# A nanobody against a Streptomyces GntR-type helix-turn-helix protein

The target is an HTH gntR-type domain-containing protein from Streptomyces, and the sequence used here may be just one domain of it. The site is a mostly helical surface with adjoining loops, where charged side chains mix with a few nonpolar ones.

Target sequence: MGPKSEPVYRTIREWIATGKYSPGSKLPSERTLSEELEIGRTALRQVLAKLVAEGVVEVHGRSSYRVPDRSVTTEAPADVEPNPGRSMASGRCTTTAG

Starting nanobody: EVQLVESGGGLVQPGGSLRLSCAASGRPFSVYNMAWFRQAPGQEREFVAGIKHIGGSTLYADSVRGRFTNSRDNSKNTLYLQMNSLRAEDTAVYYCAALLPPPRYDLYDESSYDYWGQGTLVTVSS

A model of the two together, with the target as the first chain:
């Protein structure tokens, strides 16, 4: 990252580290970030790409970003696509014949 | 948590000068916008001077513009307020404040600031 990008990168990481933007909340638009943090759009996109690659933020929709929601949900999607046929081929189906 | 400790307050004659310091610790000082506020007896706290962490832009209340200079030294985690040509109306407790800037905020509004020092008293009296 260039010299102008490093303060912006550190600022966004500090936002997340201190809970300024909470898990699941949206970050401001690229335009707003560019204006308020006094950084060009190209350099900002490089900062955001690095933060996404590090798992610090995630893409939300077409051109917006959010803080990952680290909260565990009780409704796991795994219940939506179970594959019981593969599990049951291992011999578990014989126990119900009785 | 950011901890802020002001120092340098005291008694000074009108027309005199004083330099306040604010030592910061606990979080990376370089990413915080910093400001000075003051509160005279019986008055609401008011903005005095601010300095942004990116670009280094400084902002001043009209009442102190040209007389006060706000500066920061990130290598020492310290904010300074050089106060010249002091007047009786500058008498107040001066507070250091730190803001981790969201993209939209009012640098002049005390409710924007996350962390505050305990204050240092400045008395301008003949």
């Amino acid at each position: 990252m260039g010299p102008k990008s490093e303060p912006v990168y550190r600022t966004i990481r500090e936002w997340i580290a201190t809970g300024k933007y909470s898990p699941g909340s949206k970050l401001p638009s690229e335009r707003t970030l560019s204006e308020e943090l006094e950084i060009g759009r190209t350099a900002l996109r490089q900062v955001l790409a690095k933060l996404v690659a590090e798992g610090v933020v995630e893409v939300h929709g077409r051109s917006s970003y959010r803080v990952p929601d680290r909260s565990v949900t009780t409704e796991a999607p795994a219940d939506v696509e179970p594959n019981p046929g593969r599990s049951m081929a291992s011999g578990r189906c014989t126990t119900t014949a009785g | 948590e950011v901890q802020l400790v002001e120092s340098g307050g005291g008694l000074v004659q009108p027309g005199g000068s004083l330099r306040l310091s604010c030592a910061a610790s606990g979080r990376p000082f370089s990413v915080y916008n910093m400001a000075w506020f003051r509160q005279a007896p019986g008055q609401e706290r008011e903005f005095v001077a601010g300095i942004k962490h990116i670009g280094g832009s400084t902002l001043y209340a009209d009442s102190v513009r040209g007389r006060f200079t706000n500066s920061r030294d990130n290598s020492k985690n310290t904010l300074y307020l050089q106060m010249n040509s002091l007047r009786a109306e500058d008498t107040a407790v001066y507070y250091c404040a730190a803001l981790l800037p969201p993209p939209r905020y009012d640098l002049y509004d005390e409710s924007s600031y996350d962390y505050w020092g305990q204050g240092t008293l400045v008395t301008v009296s003949s």

All structures and binding effects here are model predictions, so experiments might tell a different story. Numbering is sequential along each chain, not an antibody scheme, and residues belong to the nanobody unless marked as the target's. Each round builds on the best design so far, called the reference.

## CDR1 and the helix facing it

Round 1 puts aspartate in place of Ser30, isoleucine in place of Val31 and lysine in place of Tyr105, and the modelled interface improves greatly. The starting nanobody cannot be placed reliably on the target, but this one can. In CDR1, Asp30 forms a salt bridge with target Arg10, while Ile31 rests against target Arg10 and Glu14, whose side-chain carbons offer some nonpolar surface. Lys105, in CDR3, makes no consistent contact. The credit cannot be divided, and all three changes enter the reference.

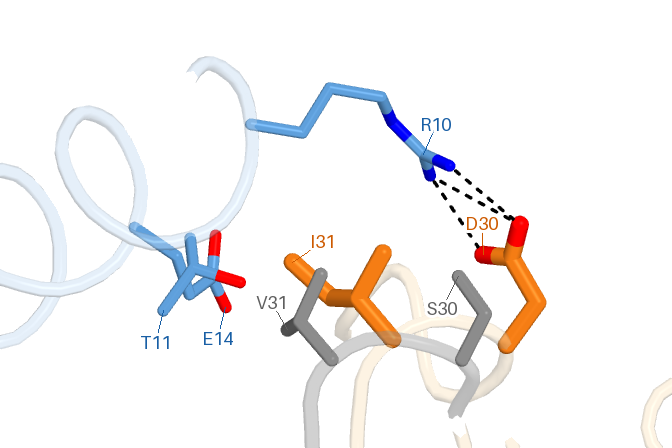
Isoleucine in place of Val31 and aspartate in place of Ser30 near target Arg10, Thr11 and Glu14, with old side chains gray, new ones orange and target residues blue. Each close-up shows one of several predicted models, with close polar atoms joined by dashes; a bond that most other predictions lack is treated as absent in the text.

Round 2 tries glutamate in place of Asp30 and valine in place of Ile54, which is predicted to diminish binding sharply. The longer acid keeps the salt bridge to target Arg10 and adds packing, while CDR2 position 54 only grazes the target with either side chain. These contacts do not explain the loss.

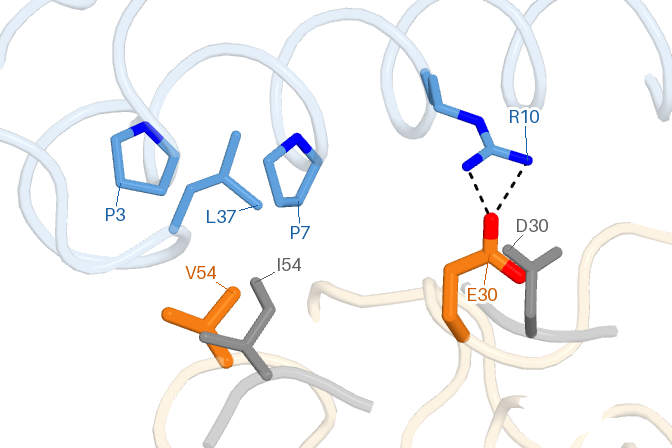
Valine in place of Ile54 and glutamate in place of Asp30, with target Pro7, Arg10 and Leu37.

With threonine in place of both Pro28 and Ile31 in round 3, the modelled interface deteriorates badly. Thr28 retains proline's packing against target Glu14 and adds a hydrogen bond, while position 31 trades target Glu14 for Thr11. Perhaps the new bond cannot repay the loss of proline's rigidity and isoleucine's nonpolar bulk.

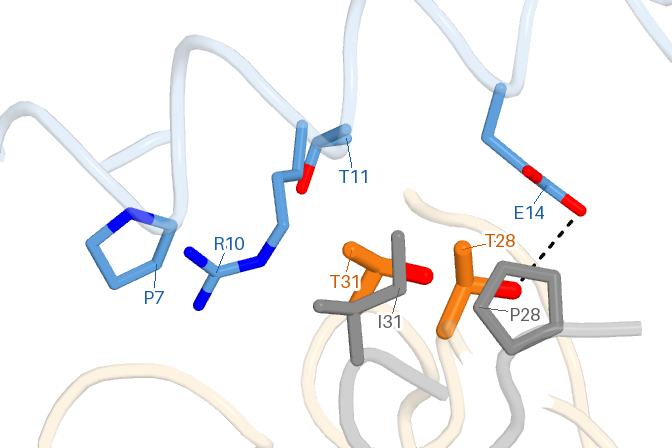
Threonine in place of Ile31 and Pro28, with target Arg10, Thr11 and Glu14.

Round 4, glycine in place of Pro28 and histidine in place of Tyr115, is predicted to diminish binding greatly. Position 28 lets go of target Glu14, and CDR3 position 115 loses its faint touch on target Thr18. Tyr32 also loses its hydrogen bond to target Glu14, and Leu100 its packing against target Lys20, suggesting that the disturbance spreads.

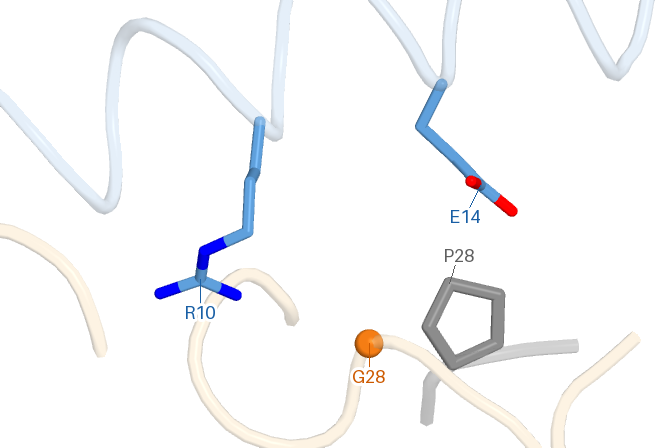
Glycine in place of Pro28, with target Arg10 and Glu14.

Round 5 brings asparagine in place of Asp30 and threonine in place of Pro102. The modelled interface deteriorates severely, leaving no dependable placement. Neutral asparagine cannot form the salt bridge with target Arg10, and CDR3 gives up a proline that lies against target Trp15, Lys20 and Glu36. Either could be responsible.

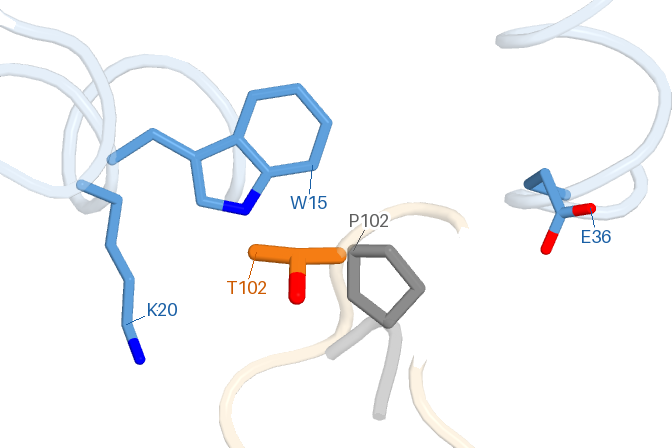
Threonine in place of Pro102, with target Trp15, Lys20 and Glu36.

## CDR2 and the neighbouring CDR3

In round 6, phenylalanine in place of His53 and tyrosine in place of Gly55 are predicted to boost binding. Phe53 sits against target Pro7 as histidine does, though a less polar ring may suit proline better. Where glycine has no lasting contact, Tyr55 leans on target Glu38 and hydrogen-bonds to its backbone. Both join the reference.

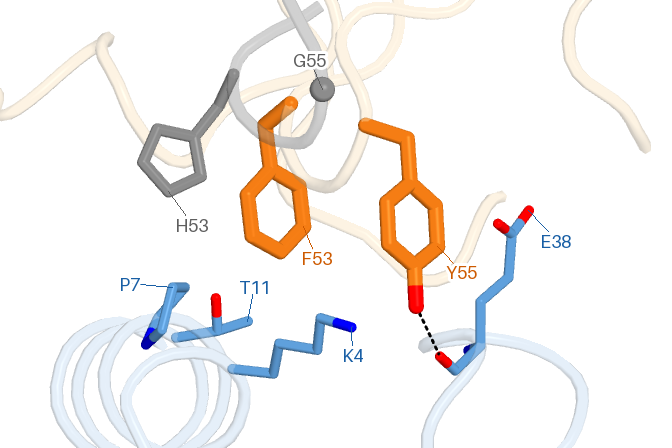
Phenylalanine in place of His53 and tyrosine in place of Gly55, with target Lys4, Pro7 and Glu38.

Round 7 has valine in place of Pro101 and leucine in place of Arg104, and the modelled interface deteriorates sharply. Val101 keeps the backbone hydrogen bond to target Trp15 but loses the packing against target Leu37, and Pro102's backbone bond to target Lys20 disappears. Leu104 merely brushes target Glu36, which seems little gain over an arginine with no steady partner.

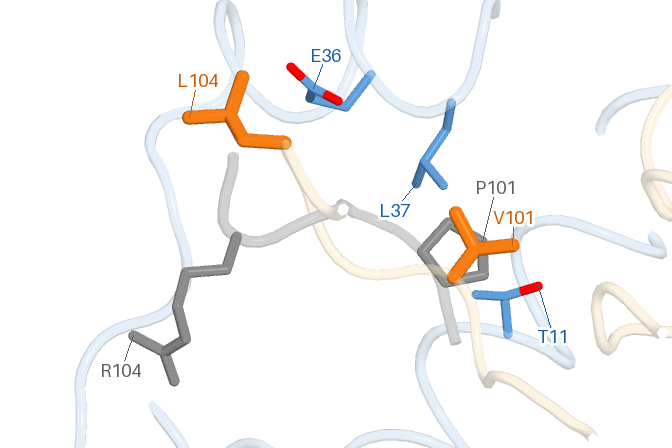
Valine in place of Pro101 and leucine in place of Arg104, with target Glu36 and Leu37.

Arginine in place of Ser57 and leucine in place of Pro102, in round 8, are predicted to diminish binding substantially. Arg57 gains a salt bridge to target Glu38, and Pro103 gains packing. However, position 102 leaves target Glu36, positions 100 and 102 lose their backbone bonds to target Lys20, and Pro28 and Tyr32 stop packing against target Glu14. The scattered losses apparently outweigh a new charge pair.

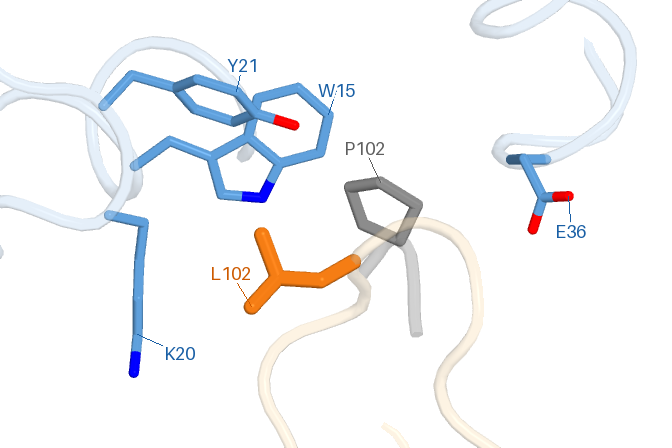
Leucine in place of Pro102, with target Trp15, Lys20 and Glu36.

Round 9 combines valine in place of Ile31, threonine in place of Leu100 and valine in place of Pro102. The modelled interface deteriorates severely, and the pose becomes uncertain. In the reference, Ile31 covers target Arg10, Thr11 and Glu14, and Leu100 covers target Glu14, Trp15 and Lys20. Shorter side chains may not span these surfaces, though the missing proline could matter too.

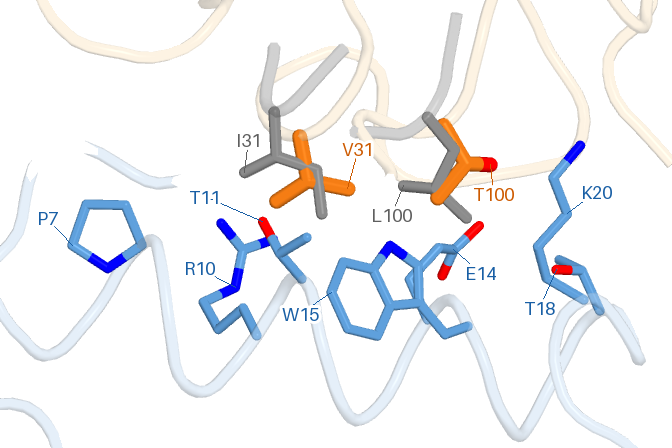
Valine in place of Ile31 and threonine in place of Leu100, with target Arg10, Glu14, Trp15 and Lys20.

## The charged contacts of CDR1 and CDR2

Round 10 uses asparagine in place of Arg27 and methionine in place of Phe53, a pair predicted to diminish binding greatly. Arginine's salt bridge with target Glu14 shrinks to a glancing contact, and Tyr32 stops packing there, although Leu100 picks up target Thr11. Met53 still meets target Pro7, so the lost charge pair is the more visible suspect.

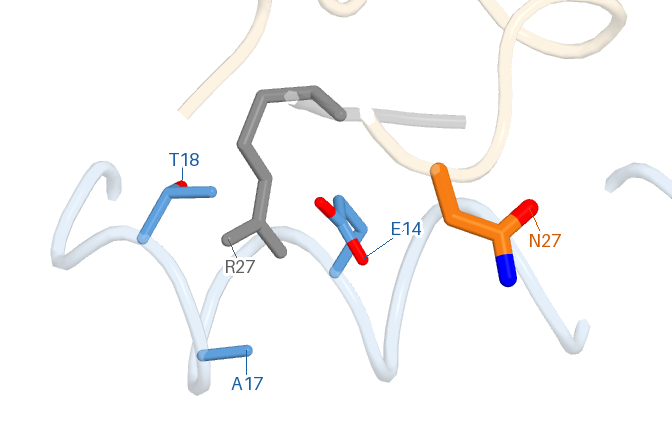
Asparagine in place of Arg27, with target Glu14, Ala17 and Thr18.

Round 11 puts threonine in place of Pro28, serine in place of Asp30 and lysine in place of Arg104, and the modelled interface deteriorates drastically. No trustworthy pose remains. Arg104 has no regular contact to lose, which points tentatively to CDR1, where the reference has proline against target Glu14 and an acid paired with target Arg10.

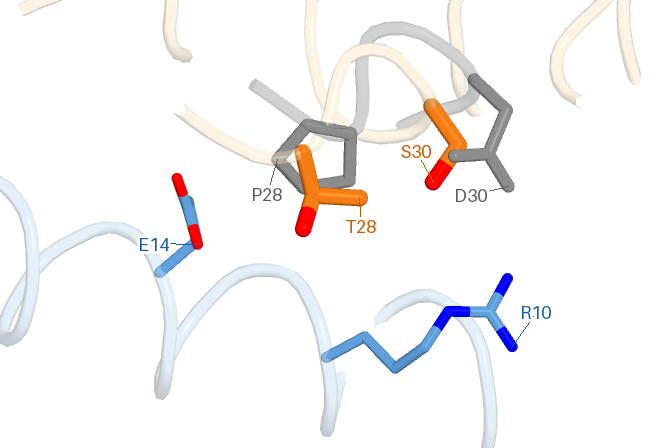
Threonine in place of Pro28 and serine in place of Asp30, with target Arg10 and Glu14.

In round 12, asparagine in place of Lys52, valine in place of Pro101 and phenylalanine in place of Pro103 are predicted to diminish binding sharply. The short, neutral Asn52 loses lysine's salt bridge to target Glu38. As in round 7, position 101 leaves target Leu37 and Pro102 loses its bond to target Lys20. Phe103, despite its size, only skims target Glu36, as proline does.

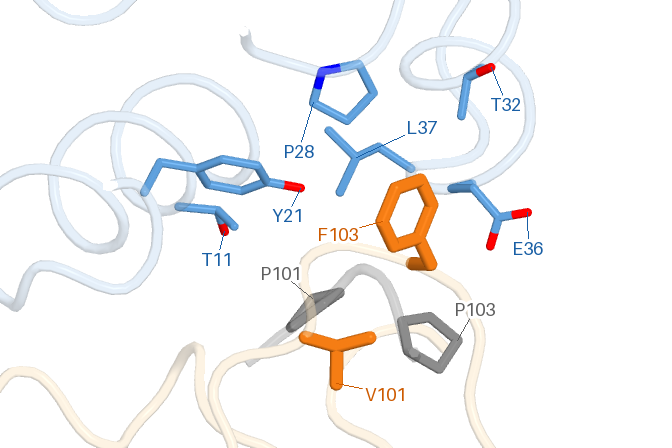
Valine in place of Pro101 and phenylalanine in place of Pro103, with target Thr32, Glu36 and Leu37.

## CDR3 at target Trp15 and Lys20, with CDR1 alongside

With leucine in place of both Ile31 and Pro102 in round 13, the modelled interface deteriorates badly. Leu31 loses target Thr11, while Leu102 exchanges target Glu36 for Tyr21. The backbone bonds from positions 100 and 102 to target Lys20 vanish again. Pro103 gains packing against target Trp15, Pro28 and Thr32, so the loop seems to resettle without any net benefit.

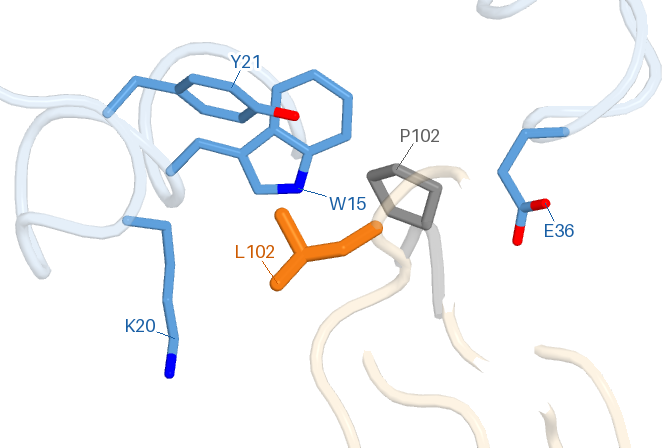
Leucine in place of Pro102, with target Trp15, Lys20 and Tyr21.

Round 14 pairs valine in place of Pro101 with arginine in place of Pro102, and the modelled interface improves. Val101 keeps its backbone bond to target Trp15 but gives up target Leu37. Arg102 lies against target Trp15 and Lys20, despite the latter's like charge, and Pro103 settles onto target Pro28, Thr32 and Glu36. The backbone bonds to target Lys20 are lost here too, so they appear dispensable.

Similar shifts accompany leucine at 102, so contacts alone do not explain the gain. Arginine may interact favorably with the tryptophan ring, but it is never tested without Val101. Both changes pass into the reference.

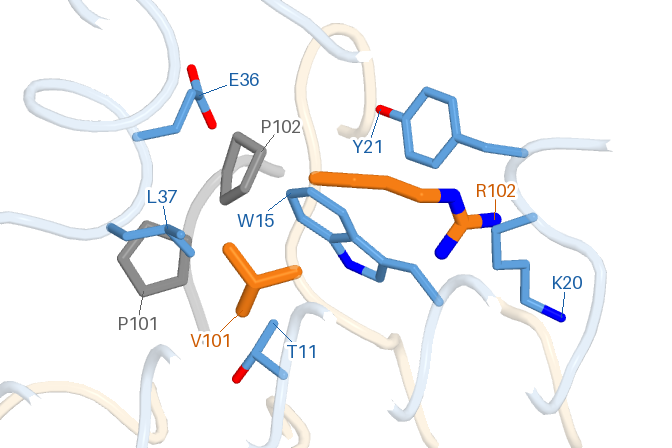
Arginine in place of Pro102 and valine in place of Pro101, with target Trp15, Lys20 and Leu37.

Round 15 introduces tyrosine in place of Arg27, glutamate in place of Asp30 and aspartate in place of Tyr32. This is predicted to diminish binding severely, and the nanobody cannot be positioned reliably. Target Glu14 is deprived of its salt-bridge partner at 27 and its hydrogen-bonding ring at 32, where the new acid may repel it.

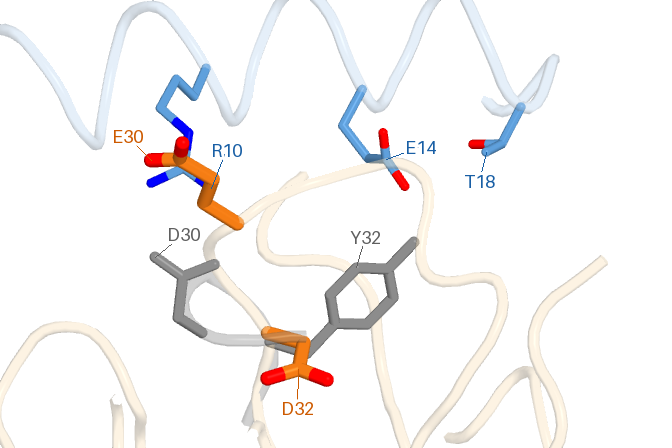
Aspartate in place of Tyr32 and glutamate in place of Asp30, laid onto the reference pose beside target Arg10, Glu14 and Thr18.

Given glycine in place of Val101 and phenylalanine in place of Arg102 in round 16, the modelled interface deteriorates drastically, with no convincing pose. Glycine may loosen the backbone that bonds to target Trp15, and a stiff ring may fit against target Trp15 and Lys20 less well than flexible arginine.

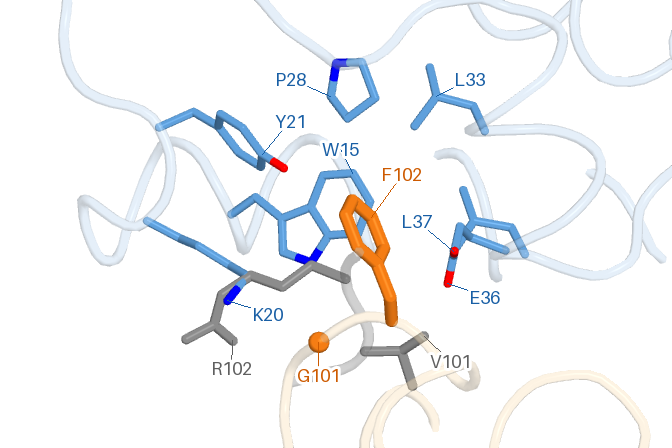
Phenylalanine in place of Arg102 and glycine in place of Val101, with target Trp15, Lys20 and Tyr21.

Round 17, serine in place of Asp30 and leucine in place of Arg102, is predicted to diminish binding greatly. The placement is uncertain, as in every round that removes the acid facing target Arg10. Leucine can reach target Trp15 and Lys20 in earlier rounds, but those also fare poorly, so either change may contribute.

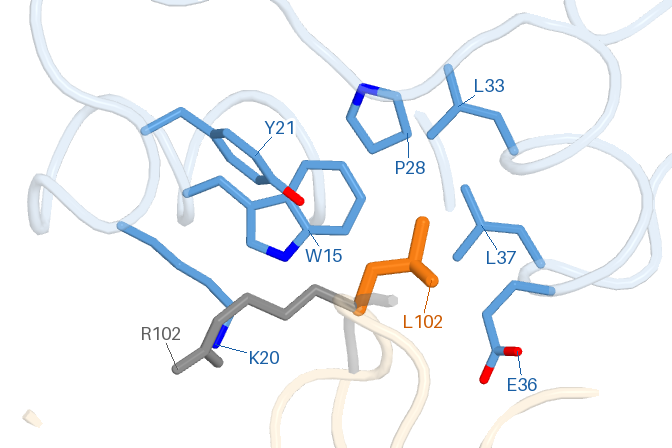
Leucine in place of Arg102, with target Trp15, Lys20 and Tyr21.

## The edge at target Lys4 and Pro7

Round 18 tests threonine in place of Phe53 and glycine in place of Tyr115, and the modelled interface deteriorates sharply. Thr53 seems too small to reach target Pro7, and Gly115 drops tyrosine's light contacts with target Thr18 and Lys20. Tyr32 also stops packing against target Glu14. Tyr55 regains a bond to the backbone of target Glu38, absent from the current reference, without rescuing the design.

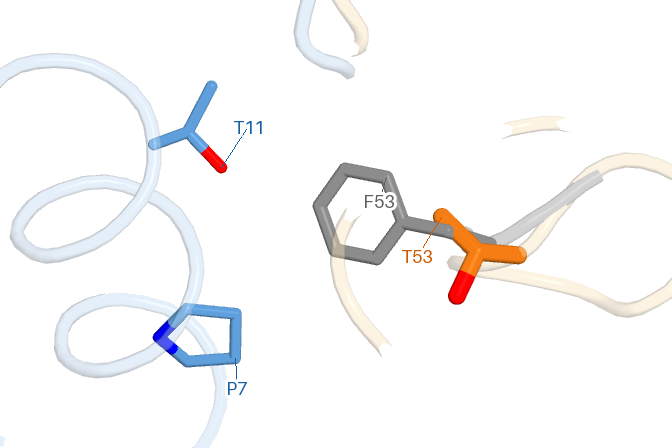
Threonine in place of Phe53, with target Pro7 and Thr11.

In round 19, leucine in place of Tyr55 and asparagine in place of Leu100 are predicted to diminish binding severely, and no reliable pose emerges. In the reference, Tyr55 now packs against and hydrogen-bonds to target Lys4, a bond leucine's side chain cannot make. Polar asparagine is probably also a poor substitute for leucine against target Glu14, Trp15 and Lys20.

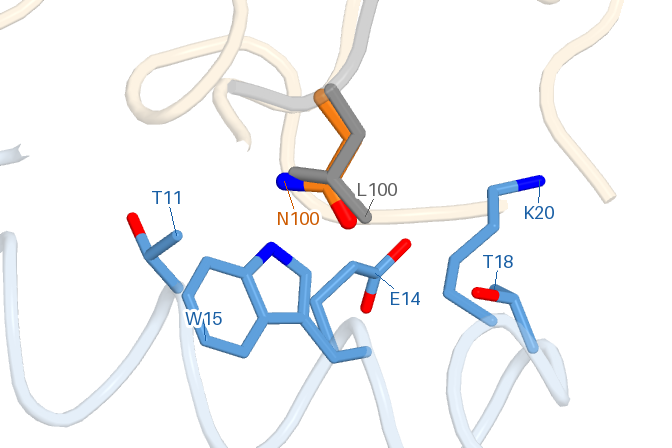
Asparagine in place of Leu100, with target Glu14, Trp15 and Lys20.

## The interface as a whole

The best design is the round 14 reference, carrying Asp30, Ile31, Phe53, Tyr55, Val101, Arg102 and Lys105. Together these changes are predicted to boost binding greatly over the start, and the interface is modelled with confidence.

Final nanobody: EVQLVESGGGLVQPGGSLRLSCAASGRPFDIYNMAWFRQAPGQEREFVAGIKFIYGSTLYADSVRGRFTNSRDNSKNTLYLQMNSLRAEDTAVYYCAALLVRPRKDLYDESSYDYWGQGTLVTVSS

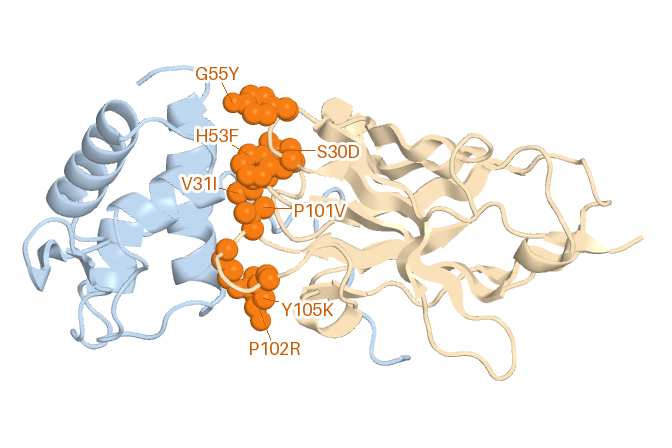
The whole final complex, with the target pale blue, the nanobody pale orange and side chains that differ from the start as orange spheres.

Every round combines changes, so preferences at single positions are inferences. In CDR1, the predictions favor matched charges backed by packing: aspartate at 30 for target Arg10, arginine at 27 and tyrosine at 32 for target Glu14, and nonpolar Pro28 and Ile31 along the same helix. In CDR2, they favor lysine at 52 for target Glu38, an aromatic ring at 53 over target Pro7, isoleucine at 54 against target Leu37 and Glu38, and a hydrogen-bonding tyrosine at 55.

In CDR3, the favored arrangement has Leu100 and the Val101–Arg102 pair around target Trp15, Pro103 against target Pro28, Thr32 and Glu36, and the unchanged Asp114 paired with target Lys20. The predictions argue against neutralizing the charges at 27, 30 or 52, lengthening Asp30, putting small polar residues at 31, 53 or 100, or using glycine at 28 or 101. At 102, they favor arginine alongside Val101, or else the original pair of prolines, over every design with leucine, valine, threonine or phenylalanine there.